Editing a minibinder against a YhcG N-terminal domain-containing protein

The target is a YhcG N-terminal domain-containing protein from Bacteroidales, possibly just one domain of it: MKQDSIIASREQQFGEVIDIILLHQARASRTVNEELLLTAWHVGGYVSSKLKSEEWGSKVVTQLSEYIRSQRPDIKGFGRSSIYNMVMFYDEYSSERFSATVKKYLNSEFVQPIIGQTN

The starting design is a minibinder of 80 residues: SDDDEDAKNPQGRRIKRLLLRQIRFGRALHKVLFNFEMVDEAKKSGDEAALEEGKANLRKLLNSPDLPEKVKAKIREALQ

Co-folded model of the target and the binder:
Amino acid sequence: MKQDSIIASREQQFGEVIDIILLHQARASRTVNEELLLTAWHVGGYVSSKLKSEEWGSKVVTQLSEYIRSQRPDIKGFGRSSIYNMVMFYDEYSSERFSATVKKYLNSEFVQPIIGQTN
Amino acid sequence: SDDDEDAKNPQGRRIKRLLLRQIRFGRALHKVLFNFEMVDEAKKSGDEAALEEGKANLRKLLNSPDLPEKVKAKIREALQ
């Protein structure tokens, strides 16, 4: 009776510890996702600028993906198609009209900097 | 190919999935905002054809798998 109540109290306390562990594991995972999208944003922005100025043609984007693979084979997710998706992502979200229109018709939670759009 | 390489690697799959989801959301959201503007401008000008077109497009967007419920709630408000 008394010992069963103590055991139930302990199991509740142990559950609280598990919740702490899971909360911070989930936070760490979200942080990684945010940084991956920020990477895509900055890479996409850099490449977008070079393509728009015509300093780079499509062959240079392919050369970039091949250079990354040869110099840093530990870097994953930057094949040619992925780099173009990063450009598209940047162009889609960087428009001043897009940001202003989101603010006008939706609430402010949709007009956060790029981080606010990475959920 | 580079696309096949990304698909075989767990880290490559993670960024690709995240990125494609964000692109689809952004495109769907642009369509929503375009039609919000069309409806607003049609109301100001009295252009009933544009008003009905904008509303019809917004109704279709309620079925989009790429829009969160928060956005769909705003669409429903605009359709009242």

The site is mostly helical, with a loop at target K76 to G79. The binder's acidic first helix sits against that loop. Its long second helix runs from target N33 and L36, past F89, E92 and Y93, to F98 and Y105, and its fourth helix meets target L106, E109 and F110. All structures and outcomes here are computed predictions, not measurements. Edits always name binder residues.

1. L18W/L33I changes two leucines of the second helix: L18 rests on target N33 and L36, and L33 on target F98, T101, V102 and Y105. Under these edits, predicted binding is far worse, and the starting design stays. The binder cannot be placed reliably, so there are no new contacts to read. Tryptophan's bulk or isoleucine's branching near the backbone may spoil the fit, but the trial cannot separate them.

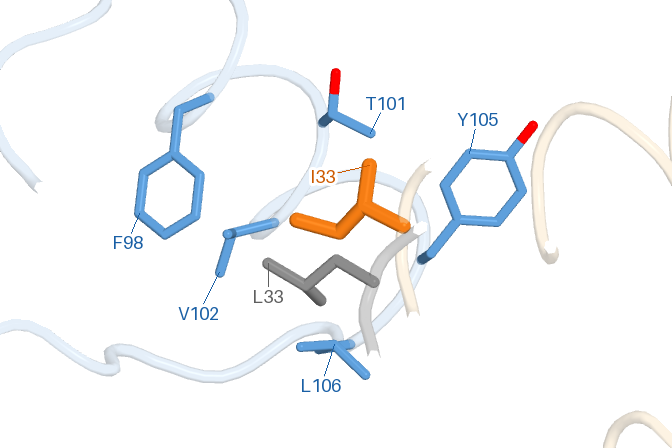
L33I among target F98, T101, V102 and Y105, with the old side chain gray, the new one orange and target residues blue. The close-ups each come from a single predicted structure, whose polar contacts are dashed; a bond that most other predictions lack is treated as absent in the text.

2. Q22K/K74L replaces a glutamine that touches target L37 and F89 and hydrogen-bonds to Y93, and a fourth-helix lysine lying against target L106. For this binder, the predicted association is on par with the starting design, which is kept. Binder K22 loses the side-chain hydrogen bond but retains the packing and reaches target T118, while L74 only grazes target Y105 and L106. Neither original side chain seems essential.

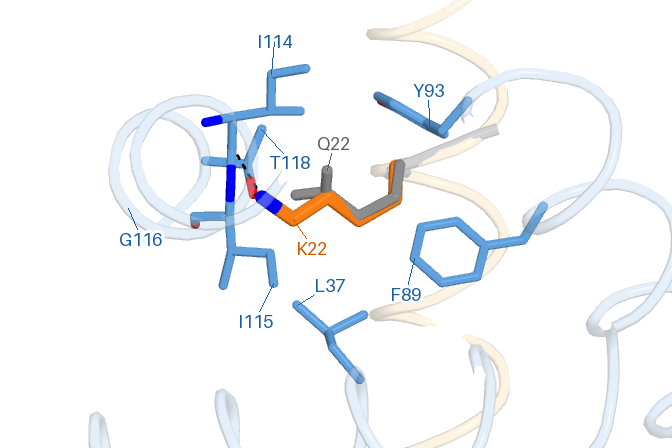
Q22K beside target L37, F89, Y93 and T118.

3. F25V/H30Y alters the middle of the second helix, where F25 leans on target Y93, and H30 hydrogen-bonds to target E92 and touches F98. Following these edits, modelled binding is essentially unaltered, and neither is kept. Binder V25 hardly reaches target Y93, and Y30 retains only target F98. Binder R27 gains a salt bridge to target E92 as K70 loses one to target E109, so gains and losses may roughly cancel.

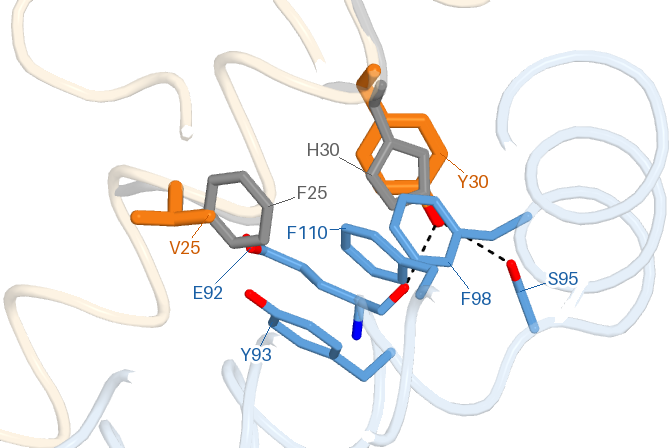
H30Y and F25V near target E92, Y93, F98 and F110.

4. D2A/F25Y adds a hydroxyl to the ring beside target Y93 and trims a first-helix aspartate that pairs with target R69, touches G79 and hydrogen-bonds to S65 and the R80 backbone. The expected effect on affinity is beneficial, making this the best design so far. Both new residues make only glancing contact, which does not explain the gain. Binder D3 now touches target G79 and D6 bonds to the target F78 backbone, so the first helix may sit better.

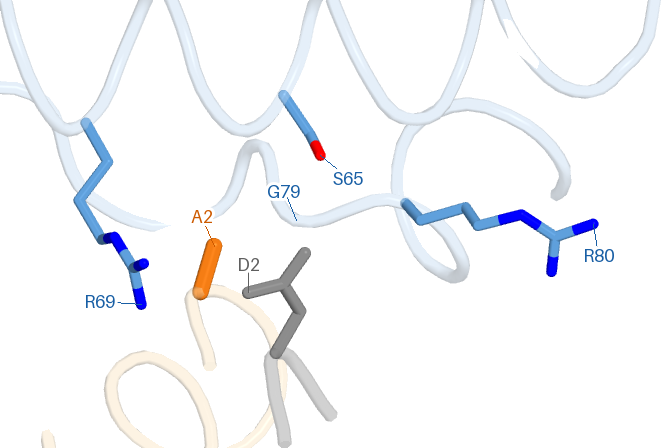
D2A beside target S65, R69, G79 and R80.

5. R14E/I23M changes an arginine that hydrogen-bonds to target S29 and N33 and lies along V32 and L36, and an isoleucine against target N85, M88 and F89. If these edits are introduced, the predicted verdict is severe impairment, so both are dropped. No dependable bound arrangement emerges. Glutamate is shorter, oppositely charged and unable to donate arginine's hydrogen bonds, a plausible cause, though methionine may contribute.

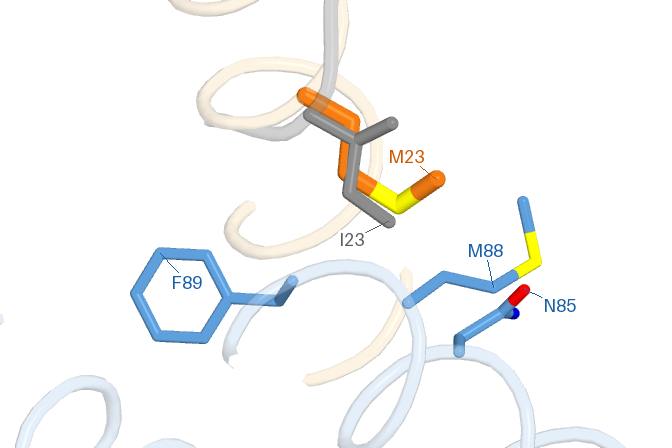
I23M against target N85, M88 and F89.

6. N9D/H30K edits a loop asparagine beside target K76 and a histidine that by now only brushes target F98. Following these edits, the complex shows improved predicted binding, and both join D2A/F25Y in the best design so far. Binder K30 forms a salt bridge with target E92, bonds to its backbone and touches F98, while D9 stays against target K76. Each edit places a charge near an opposite one, so either could help.

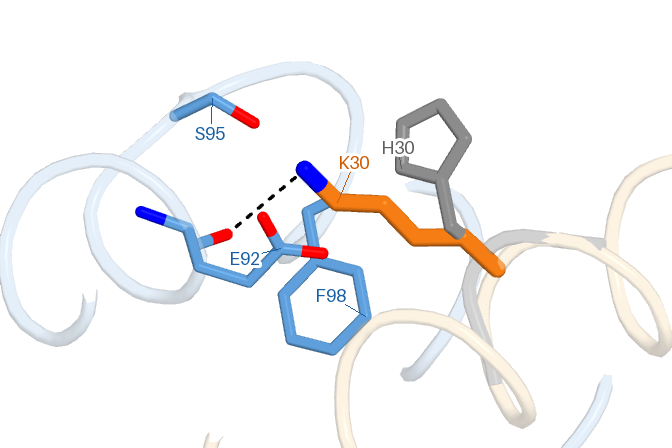
H30K near target E92, S95 and F98.

7. K70W/V71Y puts aromatics at two fourth-helix positions that touch target F110, with K70 also bonding to the target E109 backbone. Under these edits, computed binding is far worse, and they are discarded. Both rings settle on target L106 instead, and binder Y25 and K74 also lose target F110. The added bulk probably disturbs the way both helices meet that residue.

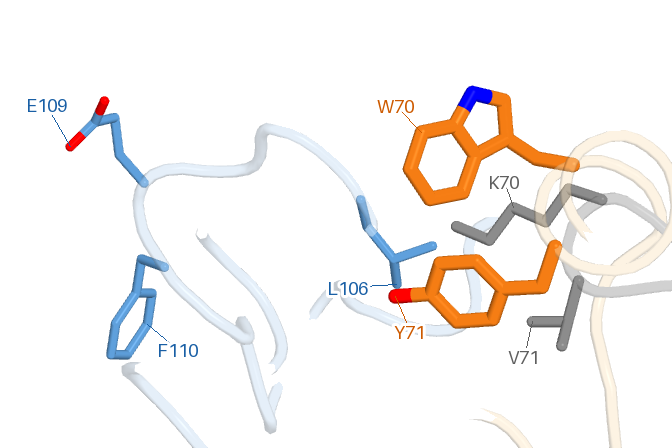
K70W and V71Y with target L106, E109 and F110.

8. D6T/L20N replaces an aspartate that hydrogen-bonds to the backbone of target G77, F78 and G79, and a leucine that skims target N85. For this binder, the predicted association is strongly disfavored relative to the best design so far, which stands. Binder T6 touches target G77 without those bonds, and N20 remains marginal. A carboxylate is well suited to a loop's backbone NH groups, so its loss is the likelier cause, although asparagine also favors helices less than leucine does.

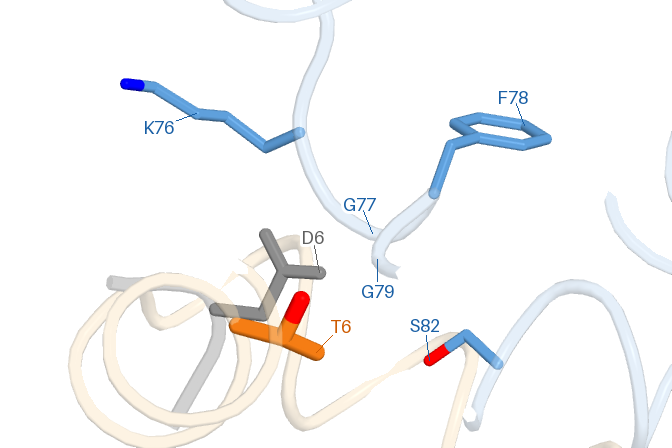
D6T at the target loop of K76, G77, F78 and G79.

9. L18F/L29F enlarges two leucines, L18 against target N33, L36 and L37, and L29 against target F98 and L106. Following these edits, modelled binding is greatly reduced, and both leucines stay. The binder's position is too uncertain to assign contacts. Phenylalanine is also hydrophobic, which suggests that size or shape is the problem at one or both positions.

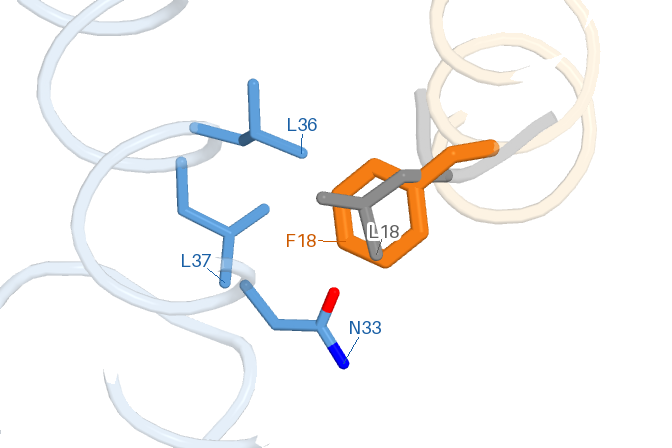
L18F beside target N33, L36 and L37.

10. R14S/R27K exchanges two arginines: R14 bonds to target S29 and N33, and R27 pairs with target E92. The expected effect on affinity is strongly detrimental, and neither edit is kept. Binder S14 has no consistent contact, and K27 scarcely meets target E92 despite keeping its charge. Arginine's reach and its broad hydrogen-bonding tip may matter at either position.

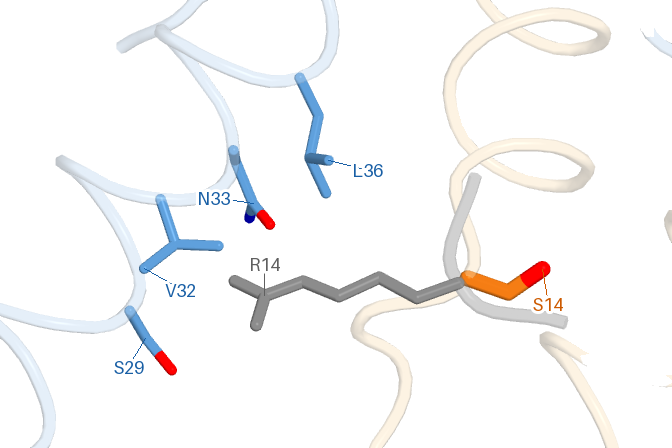
R14S near target S29, V32, N33 and L36.

11. D6A/F36P changes the aspartate bonded to the target's G77 to G79 backbone and a second-helix phenylalanine resting on target Y105. With these edits, the computed verdict is severe impairment, and they are set aside. No trustworthy placement is found. Alanine has no side-chain acceptor for the loop, and proline interrupts a helix's backbone hydrogen bonds, so either could be responsible.

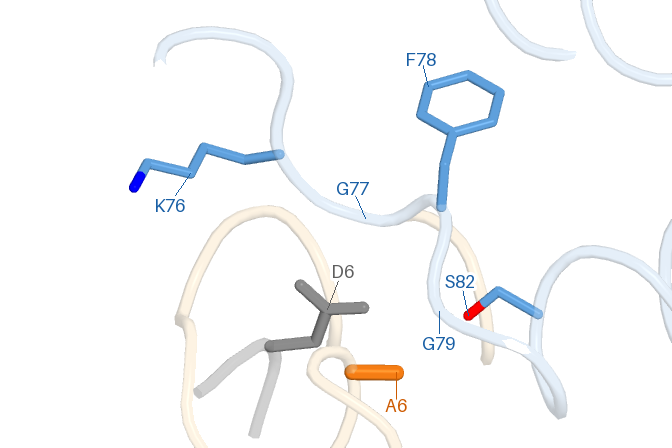
D6A beside target G77, F78, G79 and S82.

12. Q22L/E37P replaces the glutamine among target L37, F89 and Y93, and a glutamate that pairs with target R97 and touches Y105. Following these edits, the complex shows greatly impaired predicted binding, and both are dropped. Binder L22 keeps its packing and adds target I114, but P37 loses the salt bridge, and binder L33 and D40 lose packing against target Y105. That pattern suggests proline distorts this end of the helix.

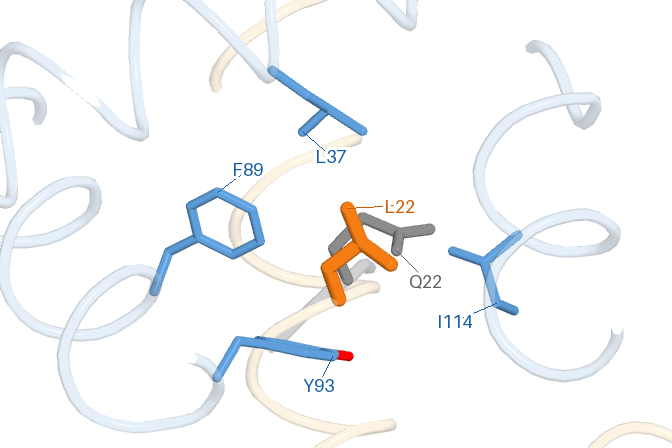
Q22L among target L37, F89, Y93 and I114.

13. A2T/K70I changes an alanine just within reach of target R69 and G79, and the lysine that meets target E109 and F110. Under these edits, predicted binding is worse, and neither is carried forward. Binder T2 gains hydrogen bonds to target S65 and the R80 backbone, while I70 keeps target F110 but loses the E109 backbone bond. That loss may outweigh the gains, or polar contacts at position 2 may be worth little, as trial 4 also suggests.

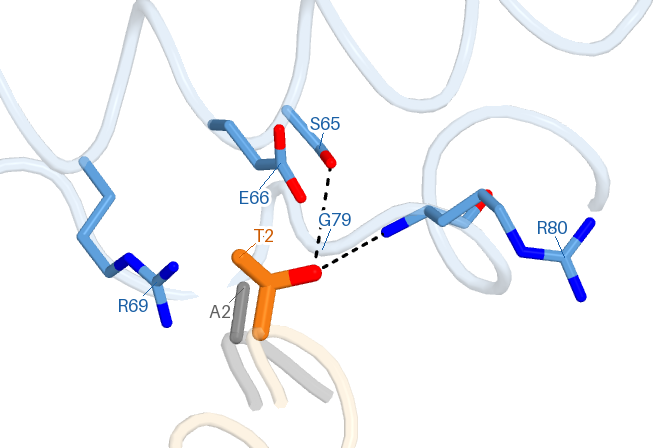
A2T near target S65, E66, R69 and R80.

14. D3H/K74Q edits an aspartate that touches target G79 and hydrogen-bonds to R80 and S81, and the lysine across target L106 and F110. For this binder, the modelled association is strongly disfavored, so the best design so far is unchanged. Binder H3 makes no lasting contact, whereas Q74 keeps target L106 and bonds to the Y105 backbone. Since position 74 accepts leucine in trial 2, losing D3 seems the likelier cause.

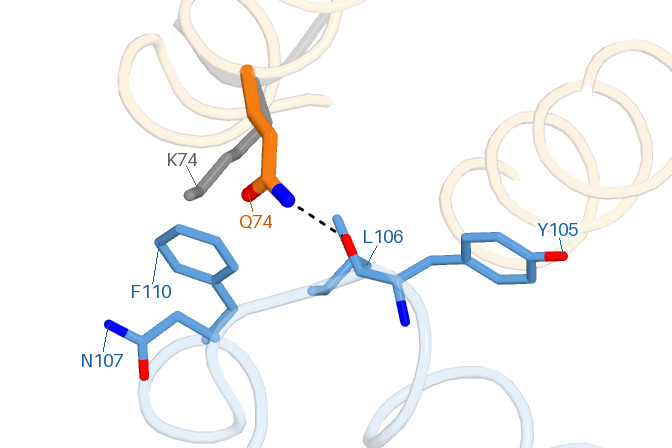
K74Q beside target Y105, L106 and F110.

15. Q22S/G26A shortens the glutamine that meets target L37, F89 and Y93, and adds a methyl to a glycine whose backbone bonds to target Y93. Following these edits, predicted binding is enhanced, giving a new best design so far. Binder S22 keeps target F89 and its own backbone bond to Y93, and A26 now rests against that tyrosine. Alanine may fill a small gap and steady the helix, with serine making room one turn away, but neither is tested alone.

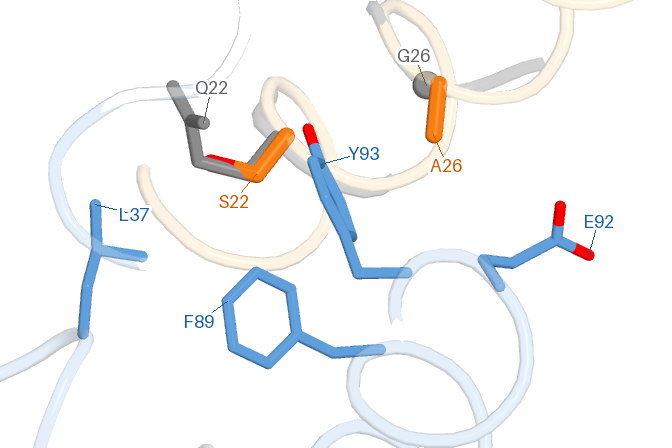
Q22S and G26A with target L37, F89, E92 and Y93.

16. L19A/K30R changes a leucine nestled among target A40, N85, M86 and F89, and the lysine that meets target E92 and F98. The expected effect on affinity is strongly detrimental, and the pair is discarded. Binder R30 reproduces the lysine's contacts, but A19 merely grazes target L37 and F89. An unfilled hydrophobic pocket is the most natural explanation.

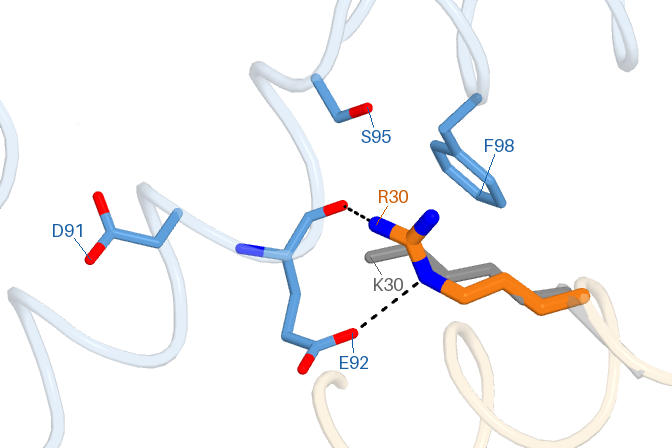
K30R near target D91, E92, S95 and F98.

17. L18I/Y25W replaces the leucine on target N33, L36 and L37, and a tyrosine that now lies against target F110 and bonds to its backbone. If these edits are introduced, the predicted verdict is a large impairment, and neither is kept. Binder I18 touches the same residues, while W25 trades target F110 for Y93 and I114, and binder K70 loses its bond to target E109. Disruption around F110 is a likely cause, though isoleucine's shape may also count.

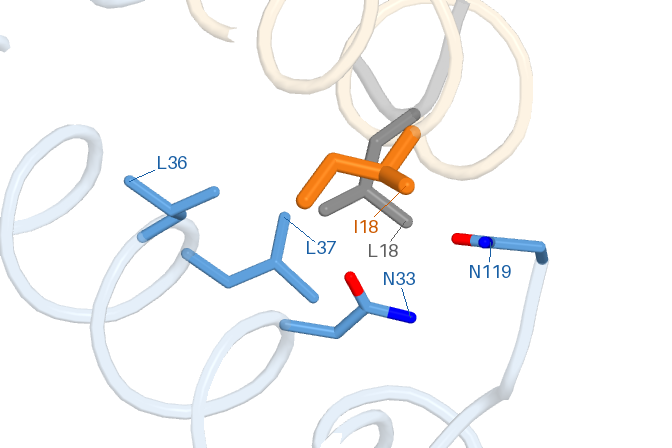
L18I against target N33, L36 and L37.

18. L18F/L29F returns, now alongside Q22S/G26A, with L18 still on target N33, L36 and L37, and L29 on target F98 and L106. Following these edits, the complex shows greatly impaired predicted binding, and the leucines remain. Again the binder has no reliable placement, so the changes at positions 22 and 26 apparently do not make room for this pair of rings.

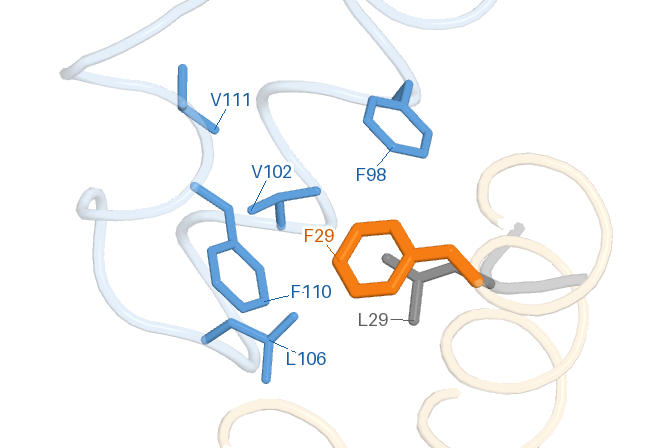
L29F among target F98, V102, L106 and F110.

The best design overall carries D2A/N9D/Q22S/F25Y/G26A/H30K, from trials 4, 6 and 15. It is predicted to bind far better than the start, with a confidently modelled interface.

Its sequence is: SADDEDAKDPQGRRIKRLLLRSIRYARALKKVLFNFEMVDEAKKSGDEAALEEGKANLRKLLNSPDLPEKVKAKIREALQ

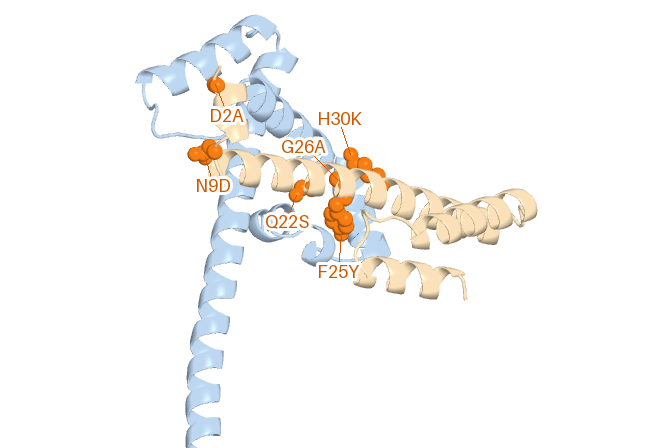
The whole final complex, with the target pale blue, the binder pale orange and side chains that differ from the start as orange spheres.

The predictions favor a binder whose second helix presents a closely fitted hydrophobic face: L18 on target L36 and L37, L19 among target A40, M86 and F89, and L29 and L33 around target F98 and L106. Small side chains at binder positions 22 and 26 suit target F89 and Y93 when introduced together. Binder Y25, K70 and V71 gather around target F110, with the tyrosine and lysine also bonding to the target backbone.

Around that face, the predictions favor specific polar partners. These are aspartates at binder positions 3 and 6 for the target backbone from G77 to S81, arginine at 14 for target S29 and N33, and arginine at 27 with lysine at 30 for target E92. An aspartate at 9 may complement target K76, while position 2 seems to need no polar contact.

The predictions argue against stripping the polar anchors at binder positions 3, 6 and 14, shrinking L19, putting larger aromatics at 18, 25, 29, 70 or 71, and placing proline in the second helix. Because every trial changes two residues, each of these single-position preferences remains an inference.